The binder covers a patch of a DNA-binding response regulator from Bacteroidota where a helix lies beside the edge of a β-sheet. Glutamates make much of this surface acidic, while leucine, valine and phenylalanine side chains form a nonpolar stretch between helix and strand. The binder is a three-helix miniprotein of 67 residues that meets the patch with its first two helices. All the structures and binding outcomes described here are predicted, and none has been measured.

Target sequence: MKILIVDDEPAAASMLQILINRHIVVDKEVLTCNSAEEALELMAVFQPTLLLLDVEMPSMNGFDLLNRADTGNFDVIFTTAYDKYAIKAIRFSALDYLLKPIDINELQNAINRHIVQKKQYAGIPKKLVHNLVSNLKEKSVSSFKLALSTQEGFYFCSPSEIVRCEGVNNYTHFYFKEKKPLLISKTLKEFEDILADHGFVRAHKSHLVNISEIERLDKEGVLWLNNGTSIIVSRRRKDYVIGVLAQYGK

Starting binder: FTRAERARGRREIDGQLTALVARVPDEAFFIRLMDKLLLHSYENKGITAQDVADFRAEHLRRHRALR

Each round makes one or more substitutions in the parent sequence, meaning the best binder so far, and compares the variant with that parent.

## Round 1: D51E

D51E leaves predicted binding about where it was. The binder's Asp51 lies in helix 3 and has no steady contact with the target, and neither does the glutamate that replaces it. The substitution keeps the charge and adds a methylene group away from the interface. The parent sequence stays as it is.

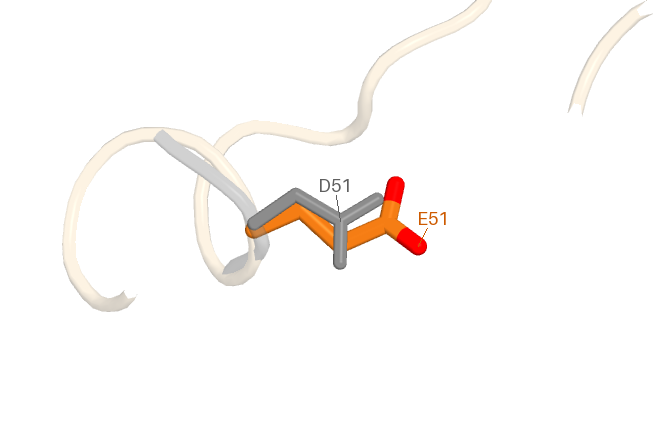
D51E, with the old side chain in gray and the new one in orange; target residues, blue in the close-ups, are too distant to be drawn here. Each close-up shows one of several predicted models, with close polar atoms joined by dashes; a bond that most other predictions lack is treated as absent in the text.

## Round 2: F29L

With F29L, the design is neither a better nor a poorer predicted binder. Phe29, in binder helix 2, rests against Glu37, Glu38 and Glu41 of the target, whereas the smaller leucine reaches only Glu37. Glutamates offer methylene groups for nonpolar packing, but the ring's wider contact with them seems to bring little net benefit. The parent keeps Phe29.

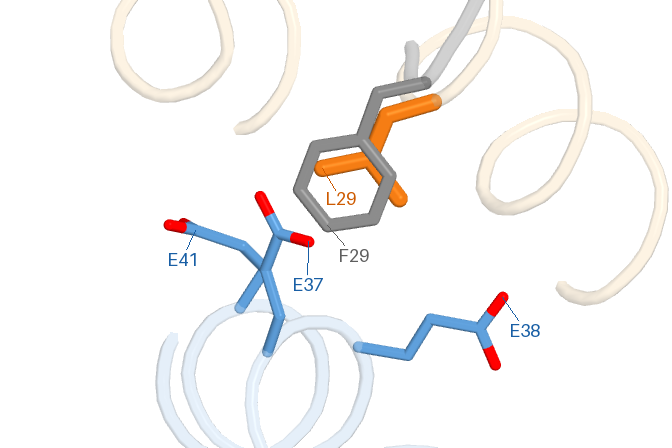
F29L beside target residues Glu37, Glu38 and Glu41.

## Round 3: R23N

R23N gives a poorer predicted binder. From binder helix 1, Arg23 forms a salt bridge with the target's Glu41 and lies against its Ala44. Asparagine is neutral and much shorter, so loss of the ion pair is a likely cause. The variant cannot be placed on the target with confidence, and it is set aside.

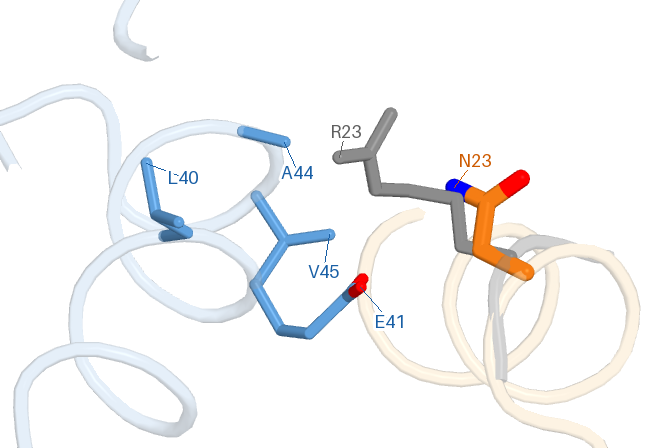
R23N with the target's Leu40, Glu41, Ala44 and Val45.

## Round 4: K36M

The K36M variant is a poorer predicted binder than its parent. Lys36 extends from binder helix 2 to the target's Cys33, on the edge strand; no reliable placement emerges for the methionine. Methionine roughly preserves the length and flexibility of lysine, which suggests that the charged, hydrogen-bonding tip matters on this acidic surface. Lys36 is retained.

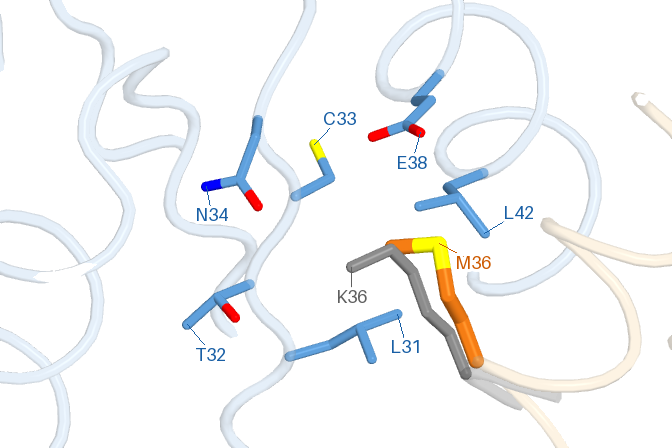
K36M near target residues Leu31 to Asn34, Glu38 and Leu42.

## Round 5: F29Y

F29Y makes the design a poorer predicted binder and is not kept. The substitution adds only a hydroxyl to the binder ring that lies on the target's Glu37, Glu38 and Glu41, yet the modelled complex becomes uncertain. A hydroxyl can donate a hydrogen bond to a carboxylate, but on a rigid ring it has little freedom to find one, and the extra length may be hard to accommodate.

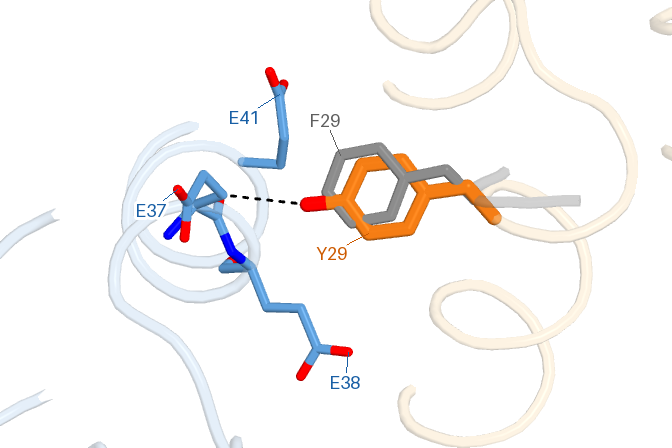
F29Y and the target glutamates at positions 37, 38 and 41.

## Round 6: R23T

A poorer predicted binder results from R23T. Threonine has neither the charge with which the binder's Arg23 pairs with target Glu41 nor the long stem that can lie on target Ala44, and its own contacts are unresolved. Since asparagine fares similarly, the position probably needs reach, positive charge or both. The arginine stays.

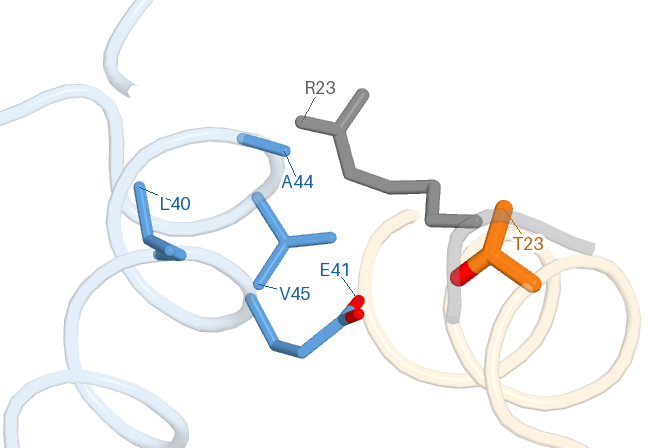
R23T opposite Leu40, Glu41, Ala44 and Val45 of the target.

## Round 7: L20F/F29Y/L37M

Together, L20F/F29Y/L37M yield a poorer predicted binder. In the parent, Leu20 of helix 1 and Leu37 of helix 2 converge on the target's Val45, with Leu37 also touching its Leu42, while Phe29 covers the glutamates. The variant has no dependable binding geometry and is dropped. F29Y is unfavorable alone and could account for the result, so little can be inferred about either leucine substitution.

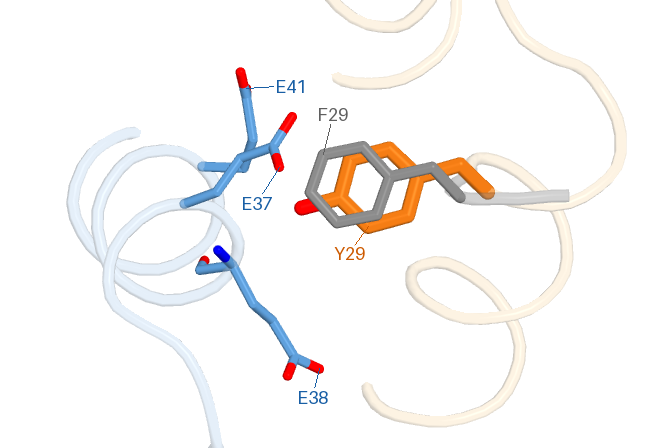
F29Y, from L20F/F29Y/L37M, with target residues Glu37, Glu38 and Glu41.

## Round 8: L37F

L37F produces a far poorer predicted binder. The binder's Leu37 fits against Leu42 and Val45 in the nonpolar part of the target. Phenylalanine is also hydrophobic, so the difficulty is probably one of shape: a broad, flat ring may hold the helices apart where leucine lets them close. The variant's position is too uncertain to confirm this, and leucine remains.

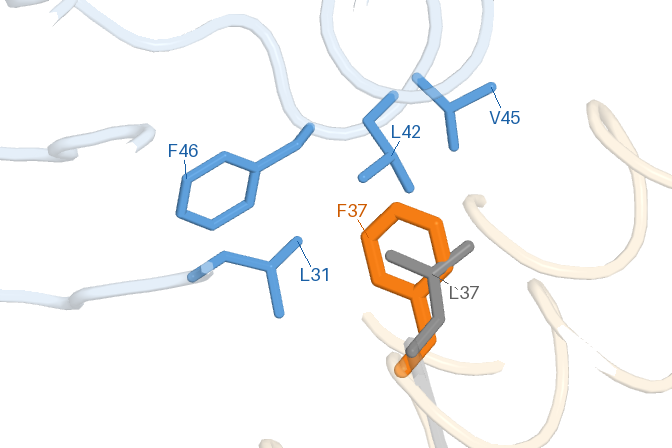
L37F among the target's Leu31, Leu42, Val45 and Phe46.

## Round 9: K36Y

With K36Y, the design is a much poorer predicted binder. A bulky neutral ring replaces the flexible lysine that touches target Cys33, and no convincing complex is found. Both methionine and tyrosine remove the charge, so the heavier penalty here may reflect added crowding against the target strand. The parent is unchanged.

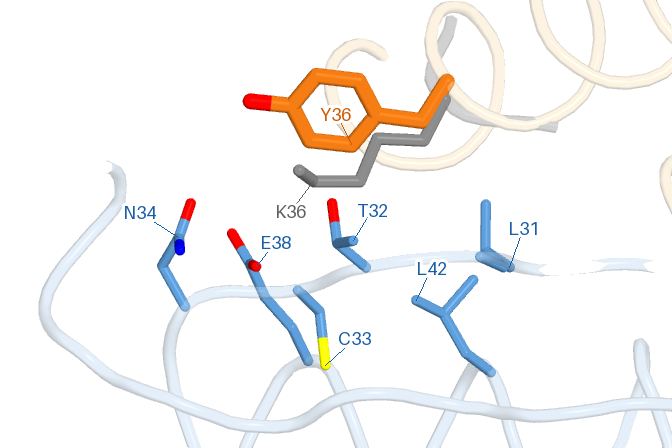
K36Y laid onto the parent's pose, with target residues Leu31 to Asn34, Glu38 and Leu42.

## Round 10: Q16T

Q16T is a far poorer predicted binder than the parent sequence. Gln16 reaches from binder helix 1 to the target's Val45; where threonine would sit cannot be said with confidence. Its shorter side chain may fail to span the gap, and its β-branching is less suited to a helix. Either effect could contribute, and glutamine is kept.

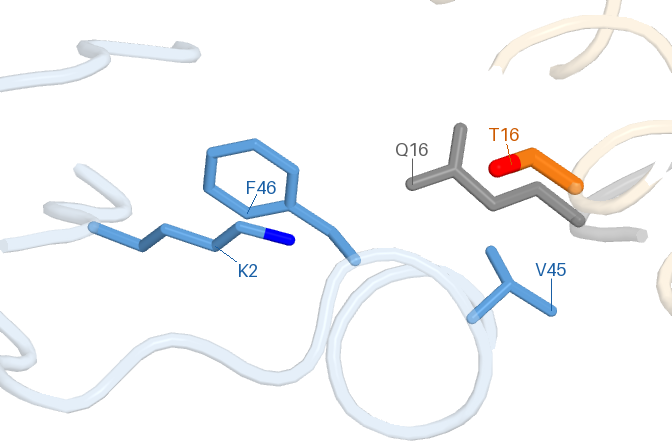
Q16T with Lys2, Val45 and Phe46 of the target.

## Round 11: Q16S/L37K/K45R

The combination Q16S/L37K/K45R gives a much poorer predicted binder. In the parent, Gln16 and Leu37 meet the target's Val45, and the binder's Lys45, in helix 2, forms a salt bridge with target Glu29. The variant has no trustworthy pose and is discarded. Serine shortens one side chain, lysine brings charge to a nonpolar contact, and arginine reshapes a charged tip. The first two look costlier on chemical grounds, but their effects cannot be separated.

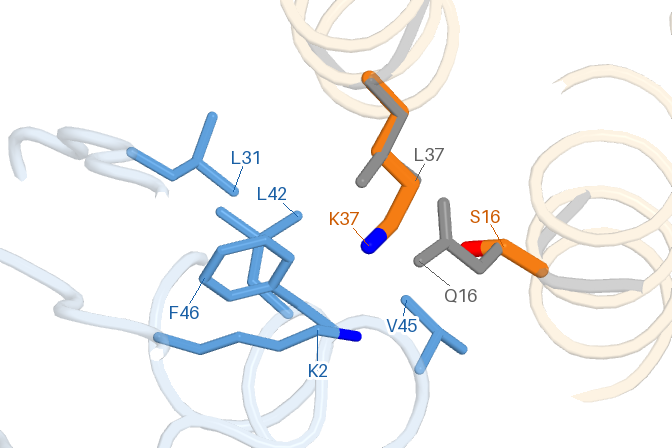
L37K and Q16S laid onto the parent's pose, near target residues Lys2, Leu31, Leu42, Val45 and Phe46.

## Round 12: V24K

V24K leads to a poorer predicted binder. Val24, in the loop after binder helix 1, sits against the target's Glu41. Lysine might seem a natural partner for that glutamate, but no well-defined complex results. Glu41 already pairs with the binder's Arg23, so another cation may add little while sacrificing a compact nonpolar contact. Valine stays in the parent.

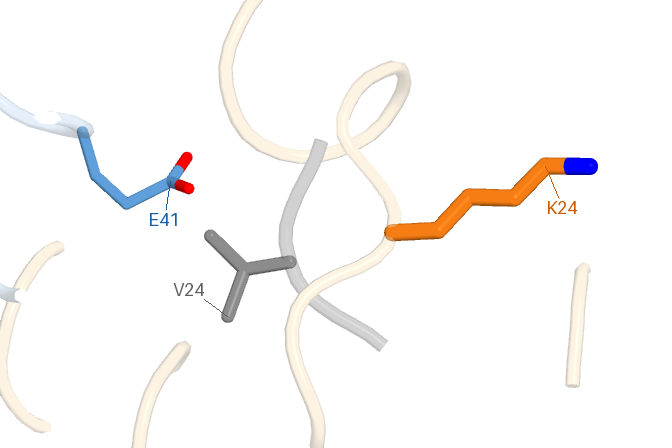
V24K next to the target's Glu41.

## Round 13: E12Q/L37M/K45R

The variant carrying E12Q/L37M/K45R is a poorer predicted binder. Glu12, in binder helix 1, pairs with the target's Lys2 but also lies near the like charge of its Glu29, so glutamine would remove an attraction along with a repulsion. The other substitutions alter the side chains that meet target Leu42 and Val45 and that bridge to Glu29. With the new contacts undetermined, no single change can be blamed, and none is carried forward.

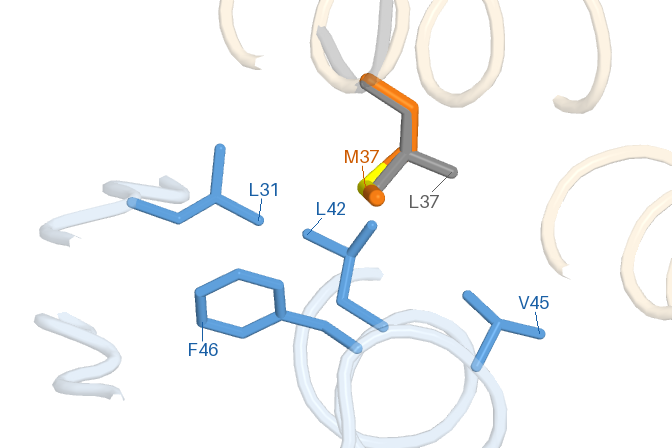
L37M laid onto the parent's pose, with target residues Leu31, Leu42, Val45 and Phe46.

## Round 14: T2S/A19K/F29M

T2S/A19K/F29M makes a far better predicted binder. Binder position 2, in the N-terminal loop, has no steady target contact before or after. In helix 1, Ala19 only grazes the target's Val45, whereas Lys19 packs against it, presumably through its hydrocarbon stem. Met29 keeps the contacts with target Glu37 and Glu38 but leaves Glu41. Elsewhere, the binder's Lys36 gains a hydrogen bond to the backbone of target Thr32.

Fuller cover of Val45, added positive charge and a more adaptable side chain among the glutamates could all help, although this round cannot apportion the gain. All three substitutions enter the parent sequence.

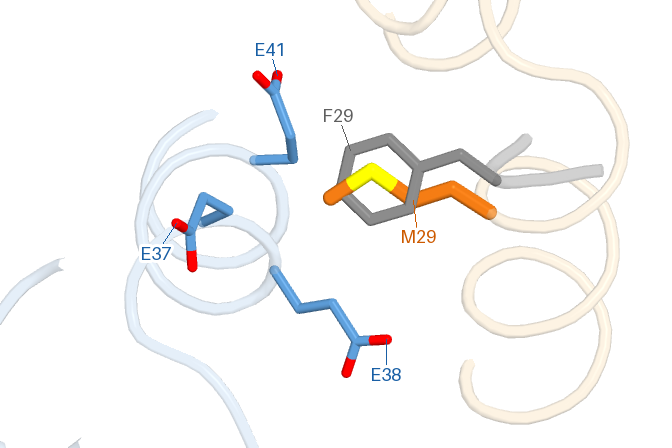
F29M, from T2S/A19K/F29M, beside the target's Glu37, Glu38 and Glu41.

## Round 15: L39E

L39E yields a better predicted binder. Neither leucine nor glutamate at this position in binder helix 2 touches the target steadily, so the contacts do not explain the gain. An effect on the binder's own fold or surface is possible. Glu39 is carried forward in the new parent.

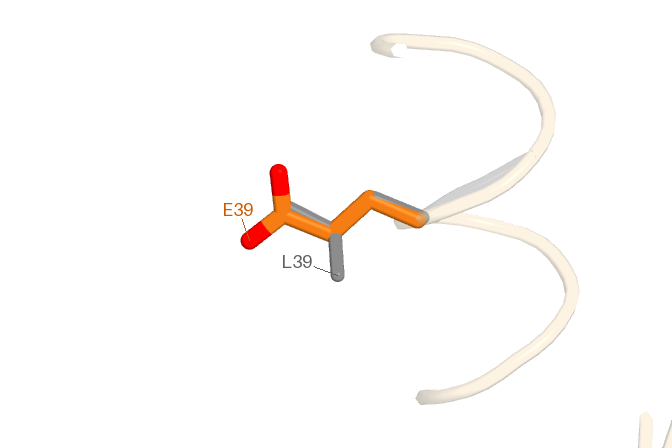
L39E, with no target residue near enough to be drawn.

## Round 16: D54N

After D54N, the design is about as good a predicted binder as before. Asp54 lies in binder helix 3, and like the asparagine replacing it, makes no lasting contact with the target. Removing this distant charge appears to matter little, and the parent keeps aspartate.

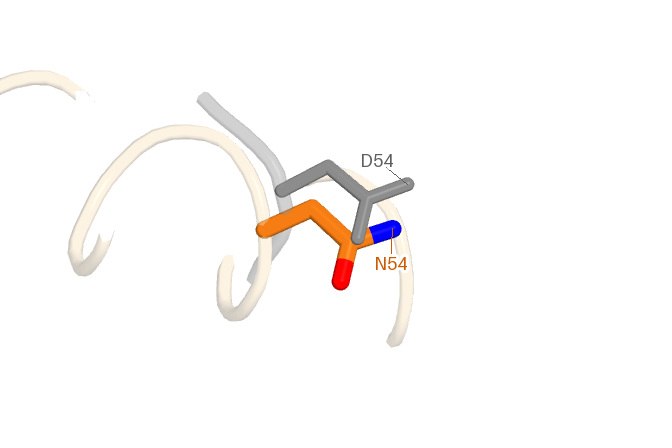
D54N, with no target residue within drawing range.

## Round 17: K19Y/V24L/L33Y

K19Y/V24L/L33Y turns the parent into a far poorer predicted binder. The binder's Lys19 touches target Val45, its Val24 touches Glu41, and its Leu33, in helix 2, nestles among Glu38, Glu41 and Leu42. Every replacement is bulkier, and the variant finds no clear placement. Crowding at the central Leu33 is plausible, but the other substitutions may contribute as well. The set is not adopted.

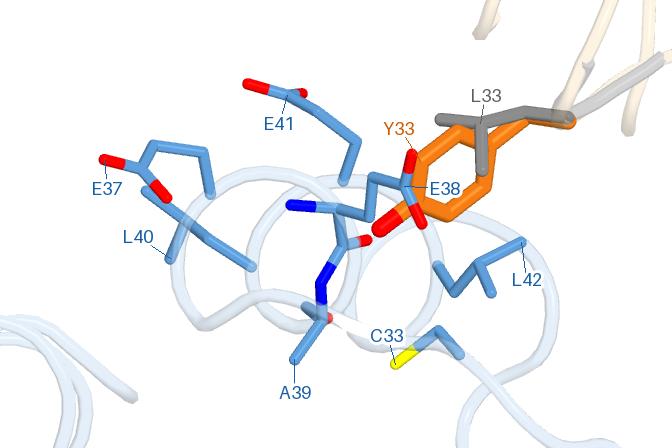
L33Y laid onto the parent's pose, with target residues Cys33 and Glu37 to Leu42.

## Round 18: M29F

The reversion M29F gives a far poorer predicted binder. Methionine touches the target's Glu37 and Glu38; phenylalanine again extends to Glu41, and the binder's Arg23 loses its packing against that residue. The ring may therefore compete with the arginine for the same surface.

This round isolates position 29 and shows that methionine matters greatly to the prediction in this parent. Leucine also leaves Glu41 free but brings no gain in the starting sequence, perhaps because it gives up Glu38 too. Met29 is retained.

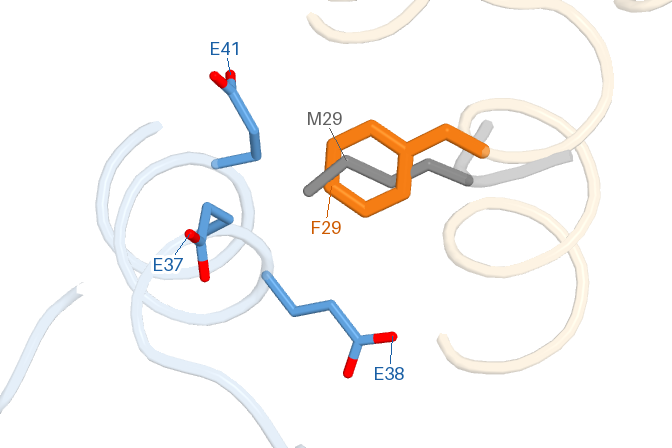
M29F with Glu37, Glu38 and Glu41 of the target.

## What the target favors

The best design carries T2S/A19K/F29M/L39E. It is a far better predicted binder than the starting sequence, and its interface is modelled with confidence.

Final binder: FSRAERARGRREIDGQLTKLVARVPDEAMFIRLMDKLLEHSYENKGITAQDVADFRAEHLRRHRALR

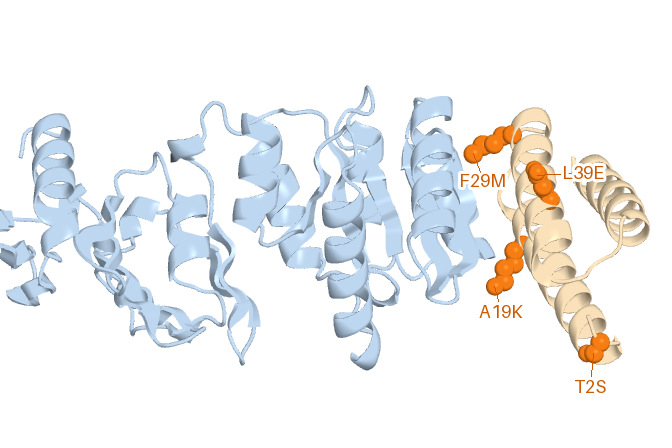
The final complex, with the target in pale blue, the binder in pale orange and the side chains changed by T2S/A19K/F29M/L39E as orange spheres.

At the nonpolar center, the predictions favor close cover by aliphatic groups. The binder's Gln16, Lys19 and Leu20 surround target Val45, with Gln16 also hydrogen-bonding to its backbone, while binder Leu33 and Leu37 lie on target Leu42. Along the acidic helix, they favor a long cation at binder position 23 to pair with Glu41, a compact valine at 24 and a flexible methionine at 29. The binder's Arg32, never varied, adds a salt bridge to target Glu38.

On the sheet side, lysine is preferred at binder position 36, where it bonds to the backbone of target Thr32. The binder's His40 and Lys45 engage target Glu29, His40 also rests on Leu31 and Phe46, and binder Glu12 pairs with target Lys2, although none of these three binder positions is tested alone.

The predictions argue against aromatic rings at binder positions 29, 36 and 37, short side chains at 16 and 23, loss of positive charge at 23 or 36, and lysine at 24. Acidic as this surface is, it appears to reward positive charge where the side chain also fits, and slender side chains over bulkier ones that touch more of it.